# Minibinder mutants against a Mucilaginibacter Aha1-like protein

The binder covered a largely helical surface and its flanking loops, where nonpolar side chains lay among charged ones. The target was the Activator of Hsp90 ATPase homologue 1/2-like C-terminal domain-containing protein from Mucilaginibacter.

Target sequence: MEDNRWKQFKLCGDYNVDLRSLYMAWATPAGLEKWFLRKADFYTLPMRHRDGDEQIGKDDTYTWYWHGYDNNVTEKGVVLEANGKDLIKFTFTGKSVVTVAFSTRNGLTIIDLTQEDIPEETDPEKNLLVQCQIGWTFYLTNLKSVMEGGKDLRNKRVELMTCFK

Starting 67-residue minibinder: SREEVREKVLEELAEKYGYDVEELEKNPYIKAVIKKAQQLTVDSEEDLKMFEEFLFTLIEGFIKLLQ

In silico complex, binder last:
Amino acid sequence: MEDNRWKQFKLCGDYNVDLRSLYMAWATPAGLEKWFLRKADFYTLPMRHRDGDEQIGKDDTYTWYWHGYDNNVTEKGVVLEANGKDLIKFTFTGKSVVTVAFSTRNGLTIIDLTQEDIPEETDPEKNLLVQCQIGWTFYLTNLKSVMEGGKDLRNKRVELMTCFK
Amino acid sequence: SREEVREKVLEELAEKYGYDVEELEKNPYIKAVIKKAQQLTVDSEEDLKMFEEFLFTLIEGFIKLLQ
Repeated sequence: MEDNRWKQFKLCGDYNVDLRSLYMAWATPAGLEKWFLRKADFYTLPMRHRDGDEQIGKDDTYTWYWHGYDNNVTEKGVVLEANGKDLIKFTFTGKSVVTVAFSTRNGLTIIDLTQEDIPEETDPEKNLLVQCQIGWTFYLTNLKSVMEGGKDLRNKRVELMTCFK
Repeated sequence: SREEVREKVLEELAEKYGYDVEELEKNPYIKAVIKKAQQLTVDSEEDLKMFEEFLFTLIEGFIKLLQ
């Protein structure tokens, strides 16, 4: 049996908000911009740009932009699943795949985020598993802060070059 | 302080998983995590608690990969 430990990871977060609100924070361009991205462009077939409050769908393509970076620094990919309720799946960092599953447990909404098919790299400073796990942990933490009435943890001050954006 | 939190987190996780703290501190993945975690802005006691949870989650995740 192949050992996939170094090619995938899972993160779990609990959120004191209803599942629908948390799903919509992921499932709309405007929702994603509140906690994750500077700009979340999605295109549905036939290449129509989705409105900020419109739900994303299967086979949408996306171009994402981050705070602190100009428009030449982007992430691009495809929405593989978005069922309107409790599951979103998309390509990320090339061929790897992120799955976001939403559930309810003890009155809290649970996100299980899995990223799989991550290419192997022996240098920890260049390792996508390390980089993505750190990044998603930060953004899932920011999601909790924003959705639960806290502050946005993203440092939008351009003069602080080494801070999380 | 962030250094006190880092030391606390490493000691707790080393004990929980049966490691020597120095063993964890020398691990290249743990070092990369700690280096990156320093990018979190910490201005208040609330920020420090968020930093502690953030660091604990990350380091525990990588310890599980080592096992």

All structures and binding effects were computed, not measured, and may be mistaken. Each mutant was made from and compared with the template, the best design up to that point. Residues belong to the binder unless marked as the target's.

## Q39G/L58A

The Q39G/L58A mutant, built from the starting design, was predicted to be the weaker binder. It removed a side chain from helix 3 and shortened one on helix 4. Neither design could be placed reliably on the target, so contacts offered no explanation.

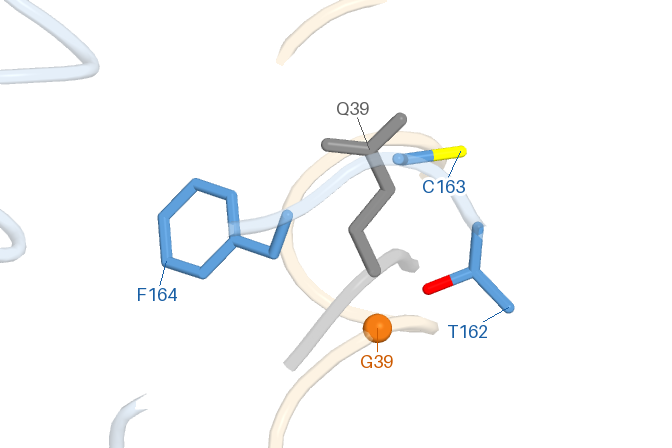
Q39G with target Thr162, Cys163 and Phe164; close-ups show the old side chain gray, the new one orange and target residues blue. Here and below, any dashes link polar atoms that lie close in one sampled model; the text follows the consensus of the predictions, so the two can differ.

## A32L

Assessed for binding, A32L was predicted to hold the target far more strongly than the template. The complex now had a well-defined arrangement, with Leu32 of helix 3 against target Pro124, Glu125 and Val130. Leucine probably supplied nonpolar contact beyond alanine's reach. This mutant became the template.

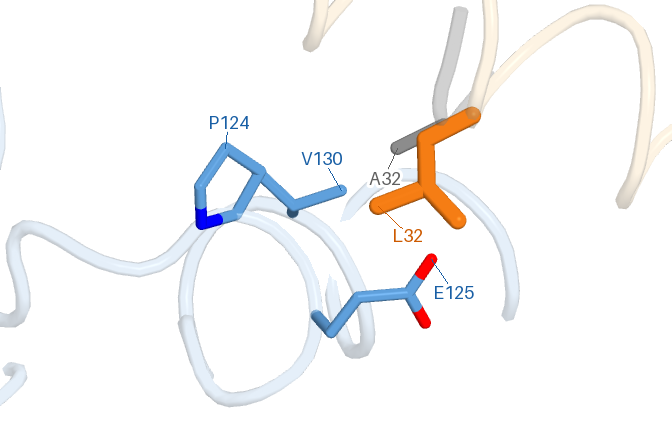
A32L with target Pro124, Glu125 and Val130.

## K35R/F62V

The computed verdict on K35R/F62V was beneficial. On helix 3, Lys35 had lacked a lasting partner, whereas Arg35 formed a salt bridge with target Glu125. On helix 4, Val62 gave up the contacts of Phe62 with target Val130 and Gln133.

Pro28, Tyr29 and Val33 gained packing against target Pro124, Asn127 and Ile134, respectively, while Leu32 and Leu66 loosened. The salt bridge, the reduced bulk or both may have reseated the binder. Both mutations were carried forward.

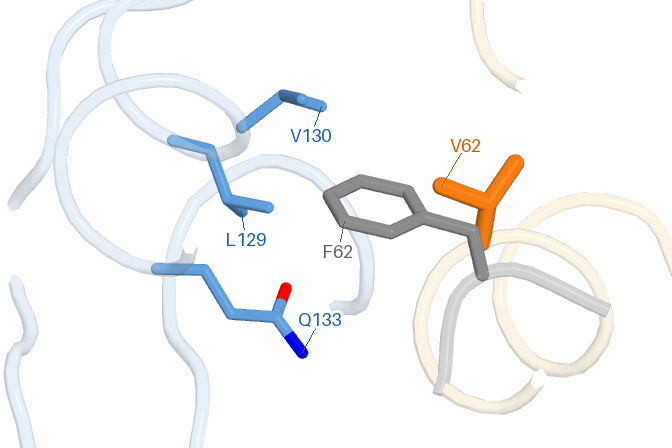
F62V with target Leu129, Val130 and Gln133.

## M50E

As a consequence of M50E, predicted binding worsened greatly. Met50 on helix 4 had rested against target Thr141 and Leu153, but glutamate only grazed the threonine. A carboxylate, which is costly to remove from water, probably suited this largely nonpolar patch poorly.

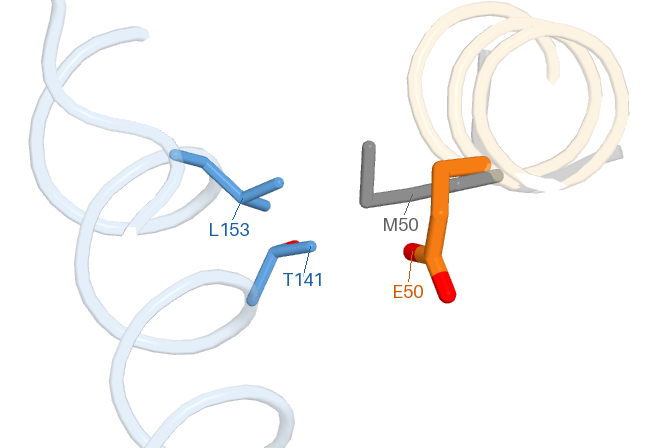
M50E with target Thr141 and Leu153.

## K36I

For K36I, binding was expected to fall sharply. Lys36 on helix 3 had lain against target Ile134. Isoleucine kept that contact and added target Cys163 and Phe164, but Gln39 lost its backbone hydrogen bond to that phenylalanine. The branched side chain may have crowded the target loop.

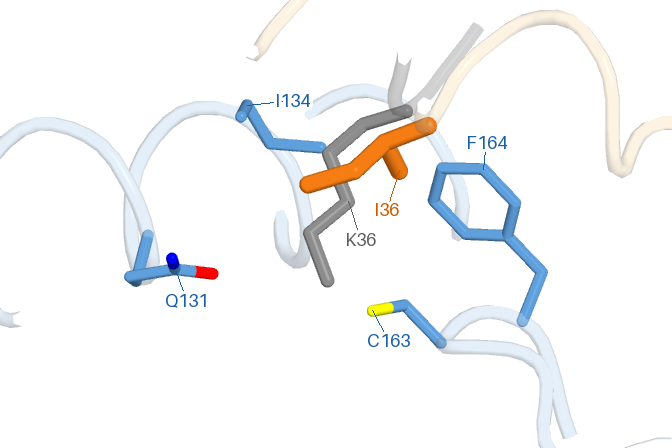
K36I with target Gln131, Ile134, Cys163 and Phe164.

## V33Y

Built from the template, V33Y was the weaker binder in the prediction. Val33 on helix 3 had contacted target Ile134; tyrosine also reached target Val130 and Gln133, hydrogen-bonding to the latter. Leu32 gained packing, but Pro28 left target Pro124 and Tyr29 left target Asn127, suggesting that the large ring displaced the helix.

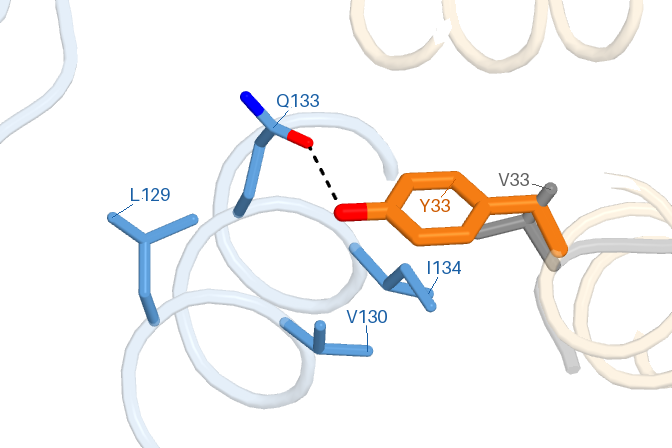
V33Y with target Leu129, Val130, Gln133 and Ile134.

## R35K/Q39S

When R35K/Q39S was assessed, its modelled binding was far weaker than the template's. Lys35 lost the salt bridge to target Glu125. Gln39, on helix 3, had nestled against target Thr162, Cys163 and Phe164; serine lost that packing and the backbone hydrogen bond, merely brushing target Asn155. New contacts from Leu58 and Lys64 did not compensate, and either mutation could have driven the decline.

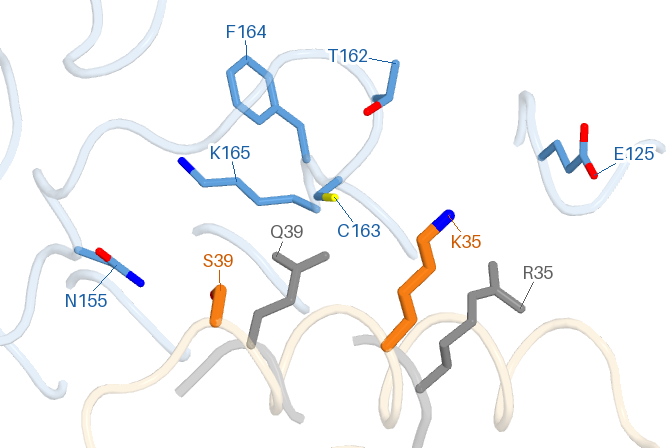
Q39S and R35K with target Glu125, Asn155 and Thr162 through Lys165.

## Y29E

The predicted verdict on Y29E was strongly detrimental. Tyr29, early in helix 3, had spanned target Trp6, Pro124, Asn127 and Val130. Glutamate retained only the tryptophan and valine, and Leu65 parted from target Leu129. A smaller, charged side chain apparently could not replace the broad aromatic surface.

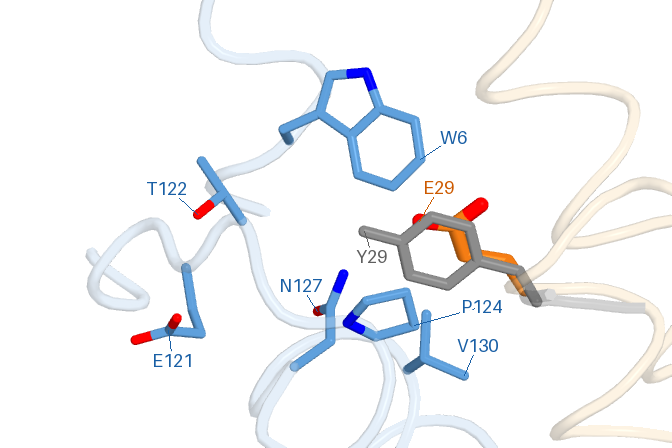
Y29E with target Trp6, Glu121, Thr122, Pro124, Asn127 and Val130.

## Q39K

With Q39K, computed binding worsened. Lysine kept only target Cys163 among glutamine's partners, and the backbone hydrogen bond to target Phe164 disappeared. Although that bond joined main-chain atoms, the glutamine side chain probably helped align them.

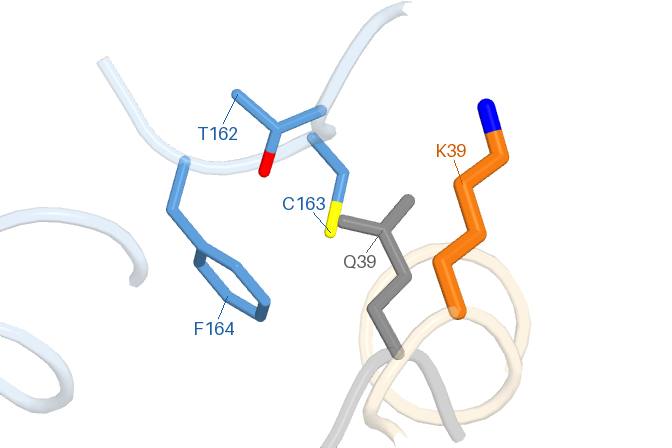
Q39K with target Thr162, Cys163 and Phe164.

## L32F/Q39N

For L32F/Q39N, binding was expected to fall. Leu32 had only skimmed the target in this template, while Phe32 pressed against target Glu125, Val130, Gln131 and Ile134. The shorter Asn39 hydrogen-bonded to the backbone of target Thr162 but lost target Cys163 and the backbone bond to target Phe164. Added bulk, reduced reach or both may have been responsible.

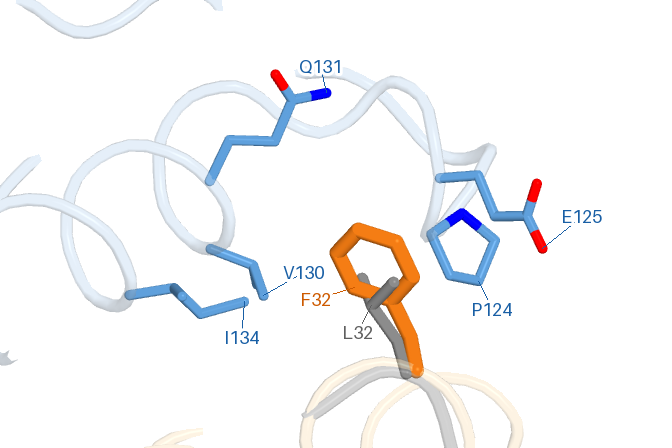
L32F with target Pro124, Glu125, Val130, Gln131 and Ile134.

## L40A/D47E

The L40A/D47E mutant was modelled as a far weaker binder than its template. Leu40, in the loop after helix 3, had contacted target Phe138 and Phe164; alanine scarcely reached the latter. On helix 4, Glu47 preserved the salt bridge that Asp47 had made with target Lys151. Lost packing seemed the likelier cause, though this pair could not establish it.

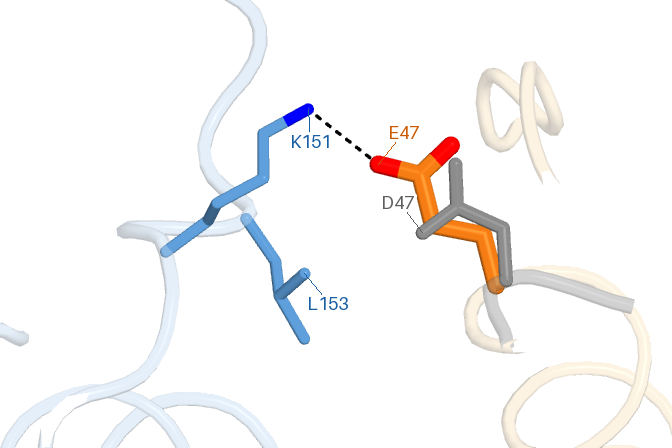
D47E with target Lys151 and Leu153.

## M50L

On assessment, M50L was predicted to bind about as strongly as the template. Like methionine, leucine sat against target Thr141 and Leu153, suggesting that a similarly sized nonpolar side chain sufficed where glutamate had not. The template kept Met50.

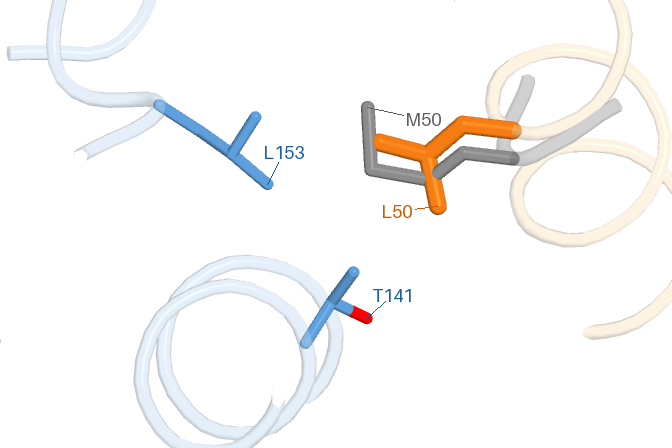
M50L with target Thr141 and Leu153.

## L32F/L66V

The computed verdict on L32F/L66V was detrimental. Phe32 again replaced leucine's light touch with packing against target Glu125, Val130, Gln131 and Ile134. On helix 4, Val66 settled against target Trp6, which Leu66 had only brushed. These gains did not explain the decline. Both Phe32 mutants fared worse, but neither isolated that mutation.

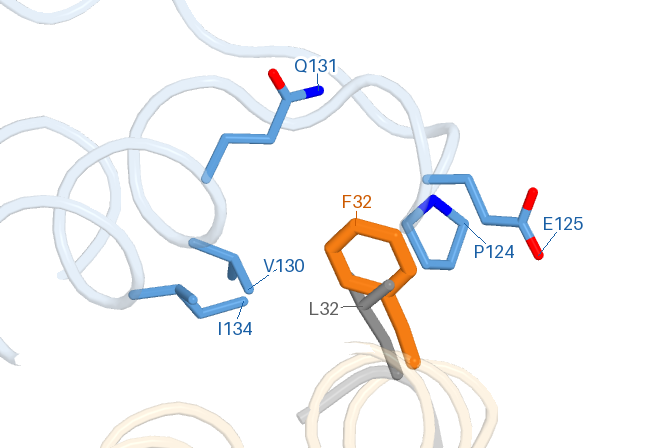
L32F with target Pro124, Glu125, Val130, Gln131 and Ile134.

## Y29H

The consequence of Y29H was poorer predicted binding. Histidine retained tyrosine's contacts with target Trp6, Pro124, Asn127 and Val130, so no lost partner accounted for the result. Its smaller, more polar ring may have covered them less effectively.

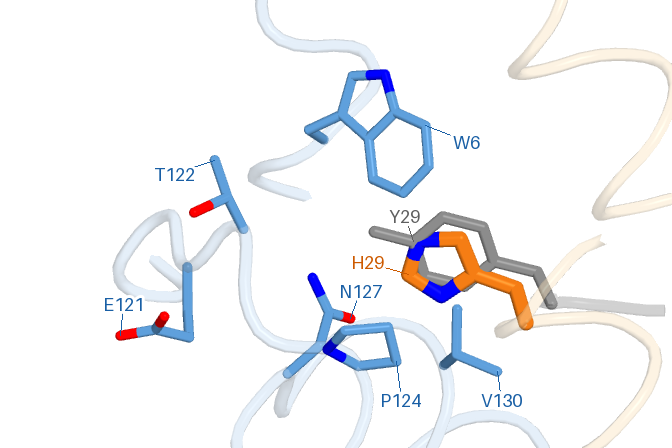
Y29H with target Trp6, Glu121, Thr122, Pro124, Asn127 and Val130.

## T41S/D47Q

For T41S/D47Q, binding was expected to drop steeply. Loop position 41 made only glancing contact as either threonine or serine. Neutral Gln47 lay against target Leu153 in place of aspartate's salt bridge to target Lys151, and Gln39 lost its backbone bond to target Phe164. Losing the charge was a plausible cause, although T41S could have contributed by altering the loop.

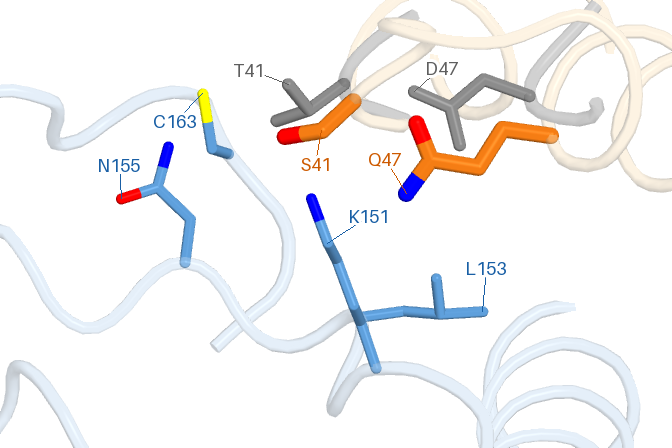
D47Q and T41S with target Lys151, Leu153, Asn155 and Cys163.

## L40A

Built alone on the template, L40A gave a far weaker binder in the prediction. Alanine again surrendered leucine's packing against target Phe138 and Phe164, whose rings probably needed a sizeable nonpolar partner. This mutation was thus enough for a large decline without D47E.

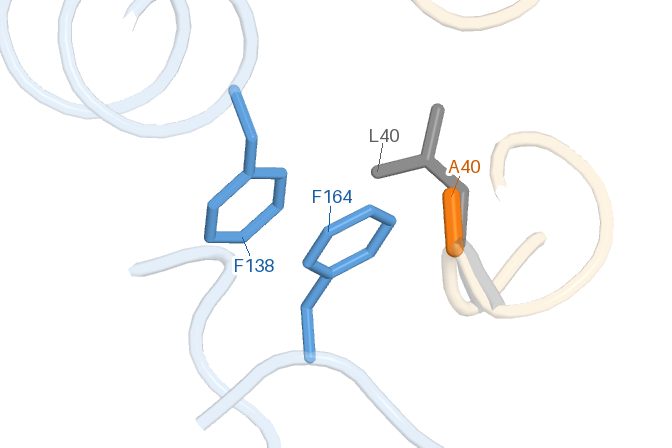
L40A with target Phe138 and Phe164.

## L65P

Assessed against the template, L65P was predicted to bind more strongly. Leu65, near the end of helix 4, had contacted target Arg5, Trp6 and Leu129. Proline kept the first two, and the backbone hydrogen bond moved from target Arg5 to Trp6. Gly61 gained a backbone hydrogen bond to target Gln133, while Leu32 and Leu66 regained packing against target Glu125 and Trp6, respectively.

Proline usually disrupts helices, but so near the chain's end it may have reshaped the tip to fit the target. The mutation was kept.

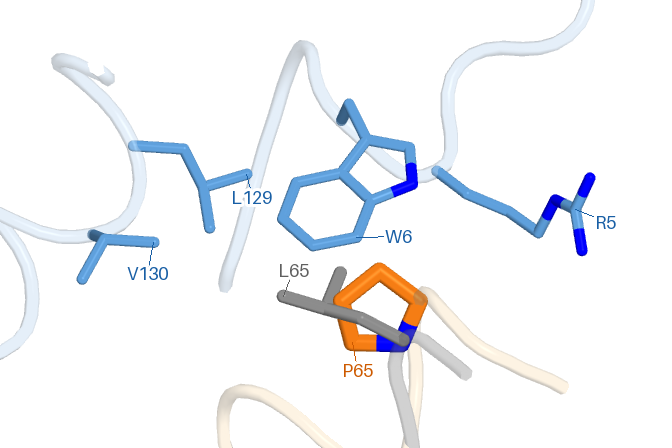
L65P with target Arg5, Trp6, Leu129 and Val130.

## A32L/K35R/F62V/L65P

The best design overall carried these mutations. It had a confidently modelled interface and was predicted to bind far better than the start.

Final sequence: SREEVREKVLEELAEKYGYDVEELEKNPYIKLVIRKAQQLTVDSEEDLKMFEEFLFTLIEGVIKPLQ

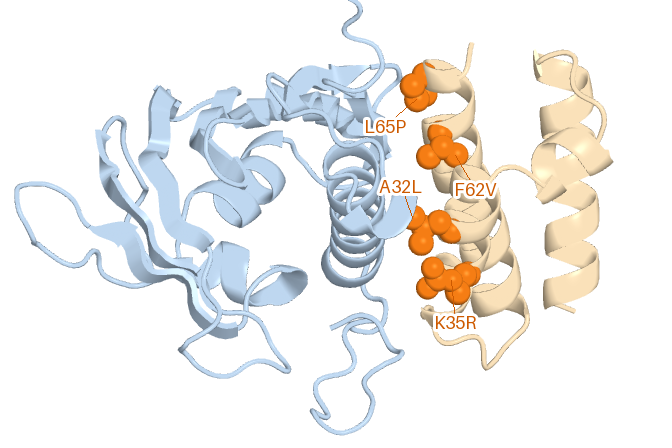
The final complex, with the target pale blue, the binder pale orange and side chains that differ from the start as orange spheres.

The predictions favored nonpolar packing of the appropriate size: Leu32 beside target Glu125, Leu40 against target Phe138, and methionine or leucine at position 50 against target Thr141 and Leu153. Tyrosine was preferred at 29 and proline at 65, both contacting target Trp6. Phe54, Thr57 and Leu58 also lined the target helix around Thr137, but were never varied alone.

Among polar contacts, the predictions favored Gln39 with its backbone bond to target Phe164. They also leaned toward Arg35 opposite target Glu125 and an acid at 47 opposite target Lys151, though these, like the smaller Val62, were examined only in paired mutations.

They disfavored glutamate at 29 or 50, histidine at 29, lysine at 39 and alanine at 40. Tyrosine at 33, isoleucine at 36 and possibly phenylalanine at 32 were also choices to avoid: each added contacts, yet the mutants carrying them were predicted to bind less well.